The target is pyridoxamine 5-phosphate oxidase from Bacteroidales.

Target sequence: MEKALAFLKEHTTVALATVENDSPKIRVFQIMKQEGTVFYFATNPKKEIYSQLQQNRHVEFLVMDGNISVRVAGEASLQVADDVAQEIYRNNPVLHRFHNTYRTIAYFSIVAEKIDYYDLGTSPITFESYSLI

Starting binder sequence: GSAVLLRAFFDTPREAFENARKYAVRILRKHGLDLRPVLRLFDRYRDAGDYSVRTILALFDLVDAIDADAERRAQ

In silico complex, binder last:
């Protein structure tokens, strides 16, 4: 699991999948903070993803670089601690371009339930799956 | 990076552009600077219909440079 977590710290632009009325929805998002197997994100409260997460907290995200990819399945929470929201805002000056206060940003976390690690560059191909629940 | 976050926060290029303009007003007012030169630049891009990601990011970078320069002078 340490290889997968290290890979995610180095590759923070991910494809993030949500559910809307039994349909998959996907877009690219940036991991703003990683705390063990908890991943934090920021968006605008008017974006479709925000309402999708309000309706269905089940999510998955994937990132690939070269032969290595990591997939995280888990649950989203819109309840992000105020000190974490402030930390993300302080540590990511680009957010100041979009909002003059951290309070107007929609933060969410994803708590990992399963992490899959793939390496297609090994023989045989590496696949490791880590259940966290 | 910055392009990914624009997509995470805005639905259309025009919306992102208008946000960049609001950001410019906020920063210029924070430092008591004349709004007109910068807003005329925004108007020129809007009138040309240039809402490209490259233009929007360049406008954000310009405002950040103004902010940093003004902060340095205040110290």
């Amino acid at each position: 699991m340490e290889k997968a977590l290290a890979f995610l710290k180095e590759h923070t632009t991910v494809a993030l999948a949500t559910v809307e009325n039994d349909s998959p929805k996907i877009r690219v998002f940036q991991i703003m903070k990683q705390e063990g197997t908890v991943f934090y994100f920021a968006t605008n409260p008017k974006k479709e993803i925000y309402s999708q997460l309000q309706q269905n907290r089940h999510v998955e995200f994937l990132v690939m670089d070269g032969n290595i990819s990591v997939r995280v399945a888990g649950e989203a929470s819109l309840q992000v601690a105020d000190d974490v929201a402030q930390e993300i805002y302080r540590n990511n000056p680009v957010l100041h371009r979009f909002h003059n206060t951290y309070r107007t940003i929609a933060y969410f976390s994803i708590v990992a339930e399963k992490i899959d690690y793939y390496d297609l560059g090994t023989s045989p191909i590496t696949f490791e799956s880590y259940s966290l629940i | 990076g910055s392009a990914v976050l624009l997509r995470a926060f805005f639905d259309t290029p025009r919306e992102a552009f208008e946000n960049a303009r609001k950001y410019a007003v906020r920063i210029l007012r924070k430092h008591g600077l004349d709004l007109r030169p910068v807003l005329r630049l925004f108007d020129r891009y809007r009138d040309a219909g240039d809402y490209s990601v490259r233009t929007i990011l360049a406008l954000f970078d310009l405002v950040d440079a103004i902010d940093a320069d003004a902060e340095r002078r205040a110290q």

All structures and binding outcomes described here are computational predictions, and none comes from an assay.

In round 1, the sequence containing N19→I and R26→N is predicted to bind the target far more loosely than the starting design, which remains the parent sequence. Both positions lie in binder helix 2. N19 only grazes target R97 and F98, while R26 hydrogen-bonds to the backbone of target H96 and rests against N100. The variant cannot be placed reliably on the target, and the loss cannot be assigned to either mutation.

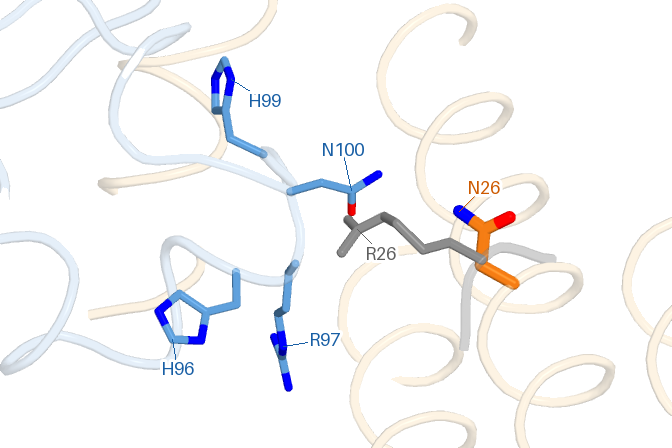
R26→N near target H96, R97, H99 and N100, with the old side chain in gray, the new one in orange and target residues in blue. These views use one predicted model apiece and draw its polar contacts as dashes; the text counts only contacts that most of the models share.

In round 2, E15→Y appears detrimental to predicted binding and is discarded. Neither side chain at this helix 2 position makes a lasting contact with the target. The backbone hydrogen bond from binder F10 to target K47 disappears, but the contacts do not explain why.

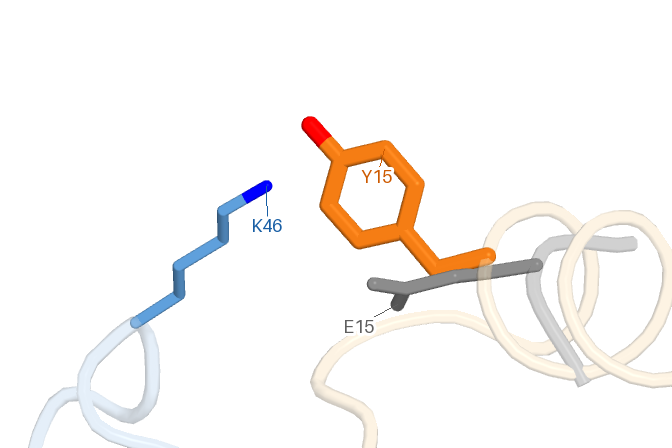
E15→Y near target K46.

Round 3 tests F9→Y, and the likely result is worse binding. F9, in helix 1, fills a pocket formed by target A42, T43, N44, L95, F98, H99 and I105. Tyrosine gains a backbone hydrogen bond to N44 but loses I105, and binder V4 and A8 lose target F29. The added hydroxyl may fit poorly in this partly nonpolar pocket and displace the helix. F9 is retained.

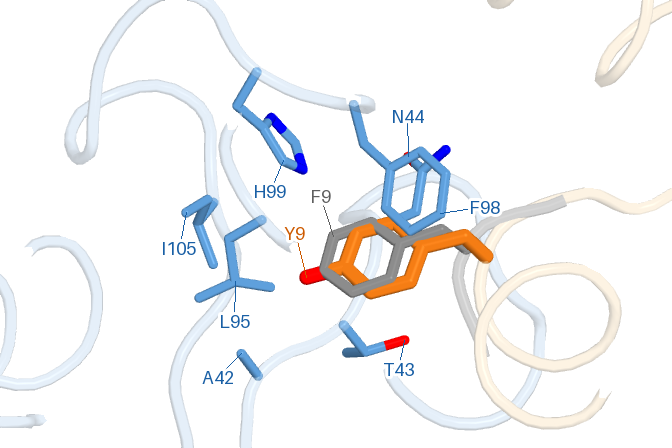
F9→Y among target A42, T43, N44, L95, F98, H99 and I105.

If the binder is given L6→W, as in round 4, it will likely bind the target far worse. Leucine in helix 1 lies against target F98, whereas tryptophan scarcely reaches it. Binder L5 gains contact with target M32, but the bulky indole apparently cannot reproduce the fit of leucine. The parent sequence is unchanged.

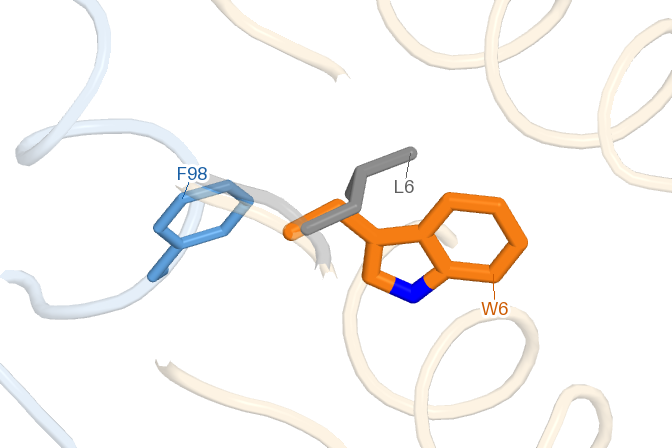
L6→W beside target F98.

In round 5, the variant with F10→T and E71→K behaves as an improved binder in the predictions and becomes the parent sequence. Position 10, in the loop after helix 1, keeps its backbone hydrogen bond to target K47 and its contact with F98. Position 71, in helix 4, has no stable target contact in either form. Binder A8 gains a backbone-to-backbone hydrogen bond with target N44, and binder D11 gains a salt bridge with target K46. The smaller threonine may let the loop settle against the target, although its effect is not isolated.

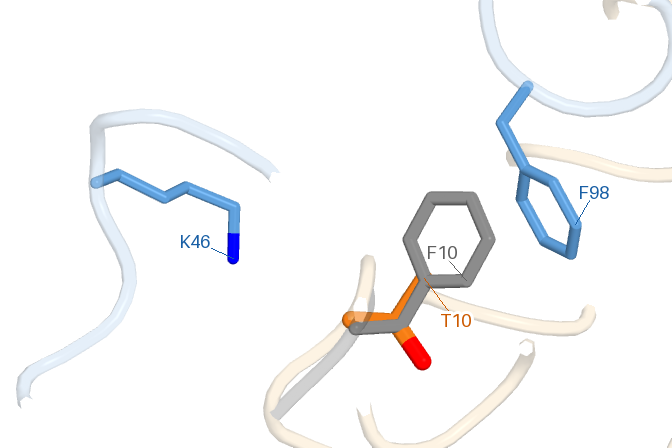
F10→T near target K46 and F98.

With S2→N and L57→F in round 6, the predicted interaction suffers, and neither mutation is kept. Before and after, position 2 in helix 1 only brushes target V94 and R97, and position 57 in helix 4 only brushes R97. Binder V4 gains contact with target Q30 and binder N19 with target F98, so the contacts leave the decline unexplained.

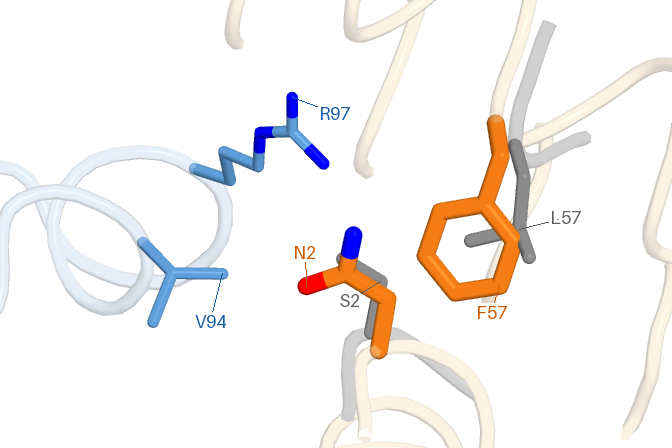
S2→N and L57→F near target V94 and R97.

In round 7, the sequence containing F9→A is predicted to bind far more loosely and is rejected. Alanine keeps the backbone hydrogen bond to target N44 that F9 makes in the parent sequence, but its only remaining packing partner is F98. The salt bridges from binder D11 and E15 to target K46 also disappear. New hydrogen bonds elsewhere apparently cannot compensate for an emptied pocket.

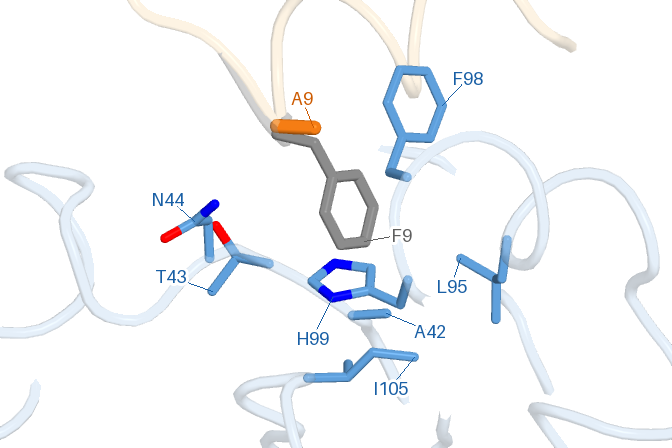
F9→A among target A42, T43, N44, L95, F98, H99 and I105.

In round 8, A8→L with F60→V appears strongly detrimental to predicted binding, and both are dropped. A8, in helix 1, sits against target F29 while its backbone bonds to T43 and N44. F60, in helix 4, covers target R97 and F98. No dependable binding mode emerges for the variant. Leucine could crowd the close backbone approach, or valine could leave a gap over F98, and this round does not distinguish the two.

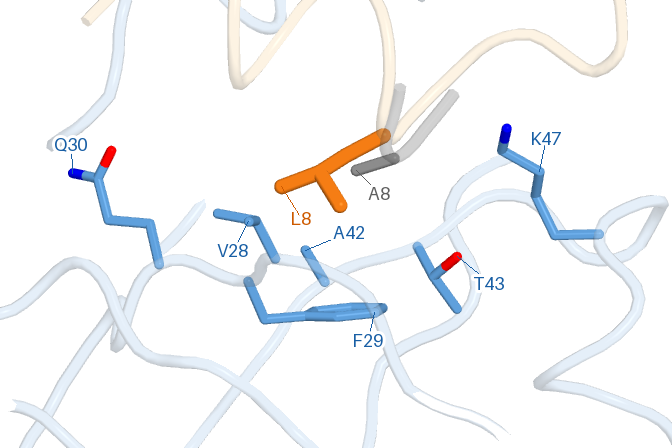
A8→L near target V28, F29, Q30, A42, T43 and K47.

For V4→L in round 9, the forecast is worse binding, so valine stays. In helix 1, V4 contacts V28 and F29 on a target strand. Leucine keeps V28 but exchanges F29 for T13, suggesting that the longer side chain sits less well on this surface.

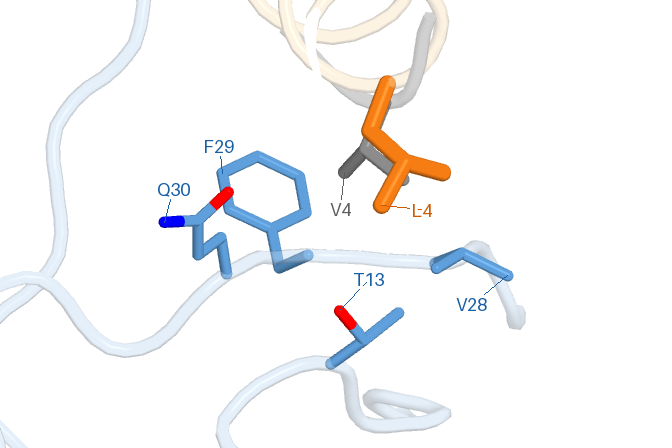
V4→L near target T13, V28, F29 and Q30.

Given T10→F and R26→G in round 10, the binder will likely bind about as well as the parent sequence, which is retained. The restored phenylalanine keeps the contacts with target K47 and F98, while glycine gives up those of R26 with target H96 and N100. The backbone bonds from binder A8 and F9 to target N44 vanish along with the D11 salt bridge to K46, and binder N19 gains a hydrogen bond to the target R97 backbone. R26 thus seems dispensable in this setting, although the two mutations could offset each other.

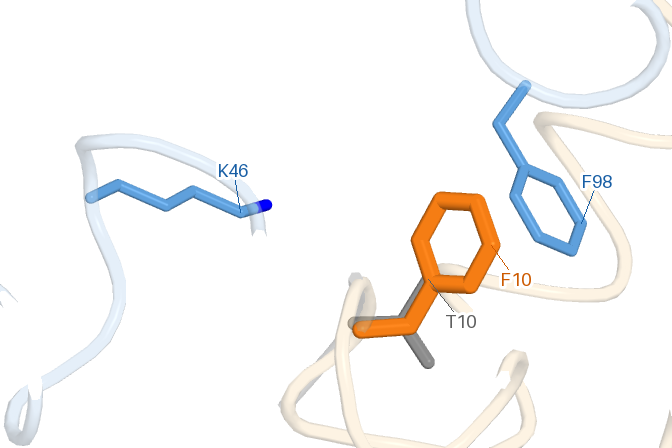
T10→F near target K46 and F98.

In round 11, variant L6→R behaves as a severely compromised binder in the predictions and is discarded. The leucine contact with target F98 gives way to a complex whose arrangement is uncertain. A long, charged side chain is probably unsuited to this nonpolar contact. Together with L6→W, the result suggests a need for a hydrophobic residue of moderate size.

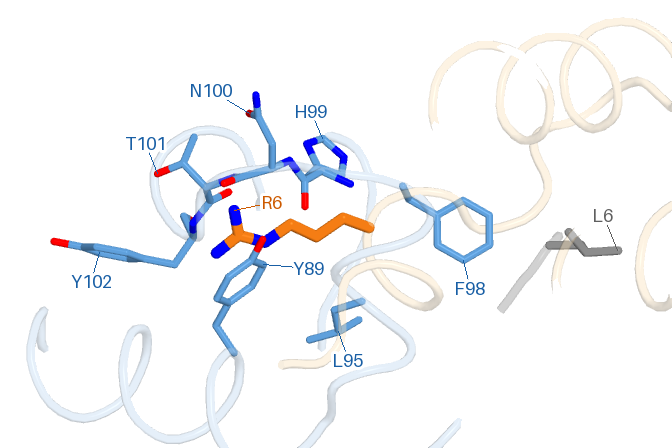
L6→R, overlaid on the pose of the parent sequence, near target Y89, L95, F98, H99, N100, T101 and Y102.

With V4→M and F9→V in round 12, the predicted interaction suffers greatly, and the parent sequence stands. The mutations replace both the valine on target V28 and F29 and the ring in the pocket, and the variant has no well-defined position on the target. Earlier single mutations, one lengthening residue 4 and one shrinking residue 9, were each unfavorable, so both may contribute.

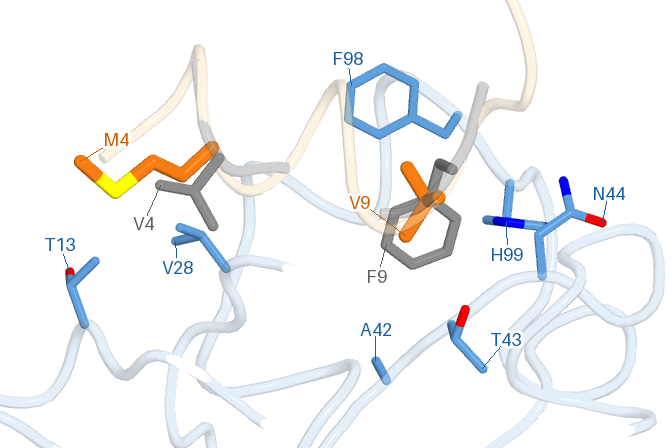
V4→M and F9→V near target T13, V28, A42, T43, N44, F98 and H99.

In round 13, the sequence containing T10→Q is predicted to bind more loosely and is not kept. Glutamine preserves the backbone hydrogen bond to target K47 but loses F98, despite new contacts from binder S2 to target R97 and binder L5 to target L95. Threonine and phenylalanine both offer F98 a nonpolar surface, which the flexible, polar glutamine may fail to supply.

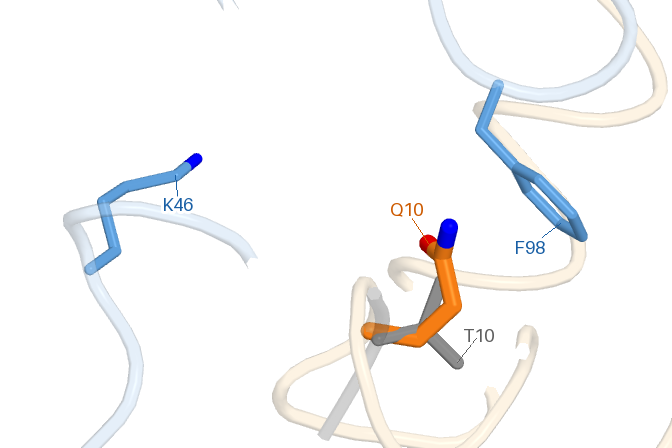
T10→Q near target K46 and F98.

In round 14, L5→I appears beneficial to predicted binding and enters the parent sequence. Leucine in helix 1 contacts target V94 and F98. Isoleucine keeps both and adds Q30 and M32, while binder V4 gains target Q30 and binder N19 gains target F98. Branching closer to the backbone seems to let the side chain span the target's helix and neighboring strand without added volume.

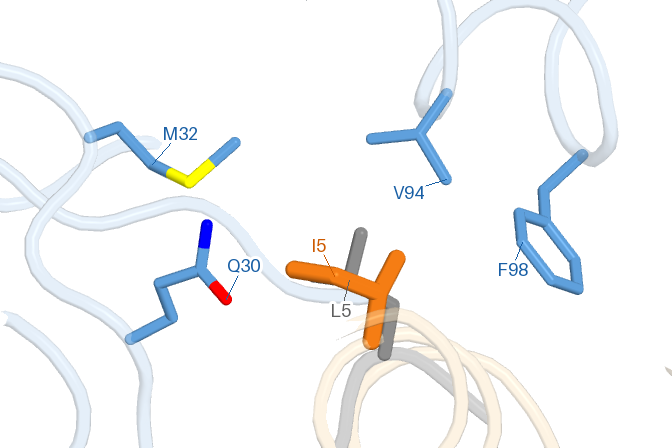
L5→I among target Q30, M32, V94 and F98.

Round 15 combines R7→Y with F9→H, and the likely result is worse binding. In helix 1, Y7 keeps the backbone hydrogen bond to target K47 and adds packing against R27, F29 and K47. H9 hydrogen-bonds to target H99 but no longer reaches L95 or I105. Binder G1 and V4 also lose target Q30, and I5 loses M32. A smaller, more polar ring may fill the pocket poorly, although the effect of Y7 is not separable. Neither mutation is carried forward.

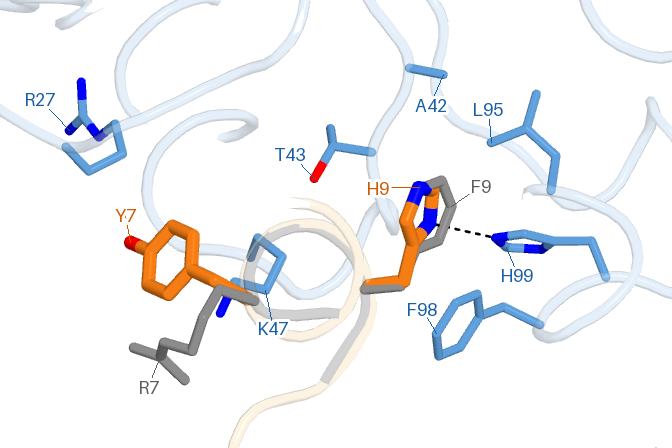
R7→Y and F9→H near target R27, A42, T43, K47, L95, F98 and H99.

If the binder is given F9→W, as in round 16, it will likely bind far worse, so phenylalanine remains. Tryptophan touches the same pocket residues and adds a hydrogen bond to target H99. However, binder A8 loses its backbone bond to target N44, T10 loses target F98, and V4 loses target Q30. The larger ring may wedge its neighbors away from the target. With the other substitutions here, this points to a pocket closely matched to phenylalanine.

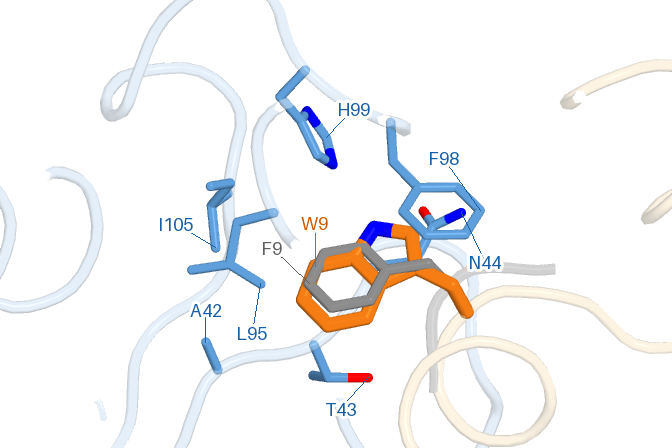
F9→W among target A42, T43, N44, L95, F98, H99 and I105.

In round 17, variant N19→Q behaves as an improved binder in the predictions and becomes the parent sequence. Asparagine in helix 2 rests against target F98. Glutamine keeps that contact and adds hydrogen bonds to the backbone of R97 and F98. Its extra methylene probably brings the amide within reach of the carbonyls exposed at the end of the target helix.

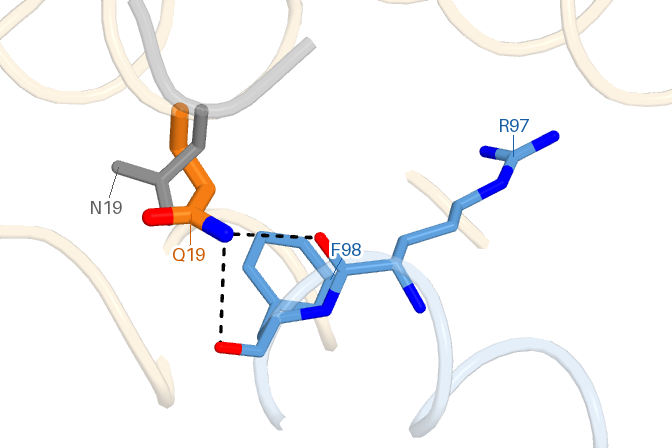
N19→Q beside target R97 and F98.

With L6→F and Y23→R in round 18, the predicted interaction suffers greatly, and both are rejected. F6 still contacts target F98. In helix 2, Y23 lies against target H96 and R97, whereas arginine keeps the R97 contact and hydrogen-bonds to the H96 backbone. Binder R26 shifts its hydrogen bond from target H96 to N100, and Q19 loses its bonds to the target backbone. Arginine may disturb this polar network, or the ring at position 6 may fit poorly, and neither effect is isolated.

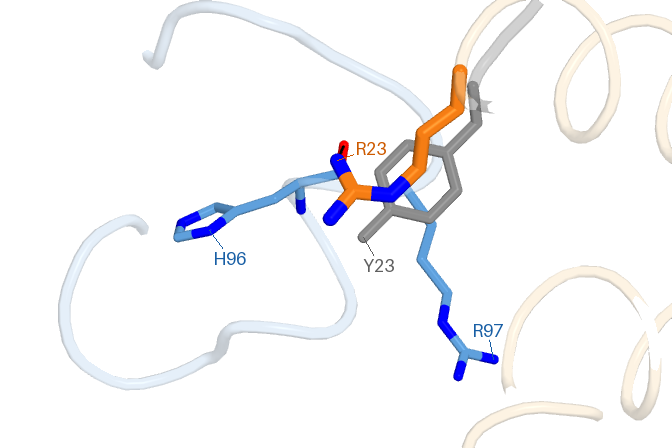
Y23→R beside target H96 and R97.

The best design overall is the round 17 sequence, which carries L5→I, F10→T, N19→Q and E71→K. It is predicted to bind far better than the starting design, and its modelled interface is well defined.

Final binder sequence: GSAVILRAFTDTPREAFEQARKYAVRILRKHGLDLRPVLRLFDRYRDAGDYSVRTILALFDLVDAIDADAKRRAQ

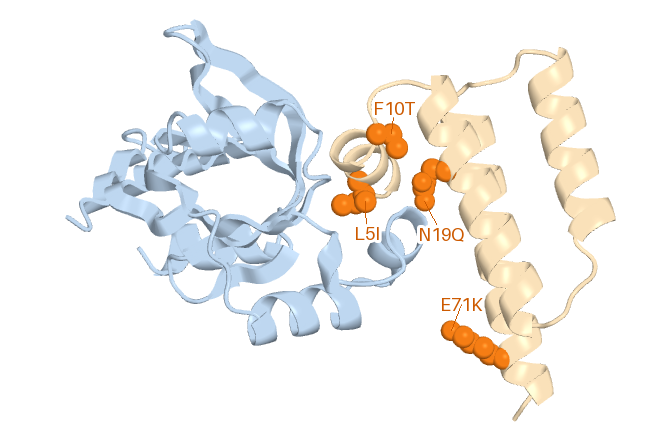
The final complex, with the target in pale blue, the binder in pale orange and the side chains that differ from the start as orange spheres.

The predictions favor a binder that fills the pocket between target A42, L95, F98, H99 and I105 with phenylalanine at position 9. Around it, they favor compact hydrophobic side chains in helix 1: V4 on target V28–Q30, I5 bridging target M32 and V94, and L6 on target F98. A8 and T10 accompany backbone hydrogen bonds to target T43, N44 and K47, while binder D11 and E15 pair with target K47 and K46.

At the end of the target helix, the predictions favor glutamine at position 19, long enough to reach the backbone of R97 and F98. Binder Y23 and F60 pack against this helix, and D61 and D64 form salt bridges with target R97, although none of these was tested alone. The changes to avoid are a smaller, larger or more polar residue at position 9, a bulky or charged one at position 6, a longer one at position 4, and glutamine at position 10. An added hydrogen bond does not appear to repay the loss of close fit around the pocket.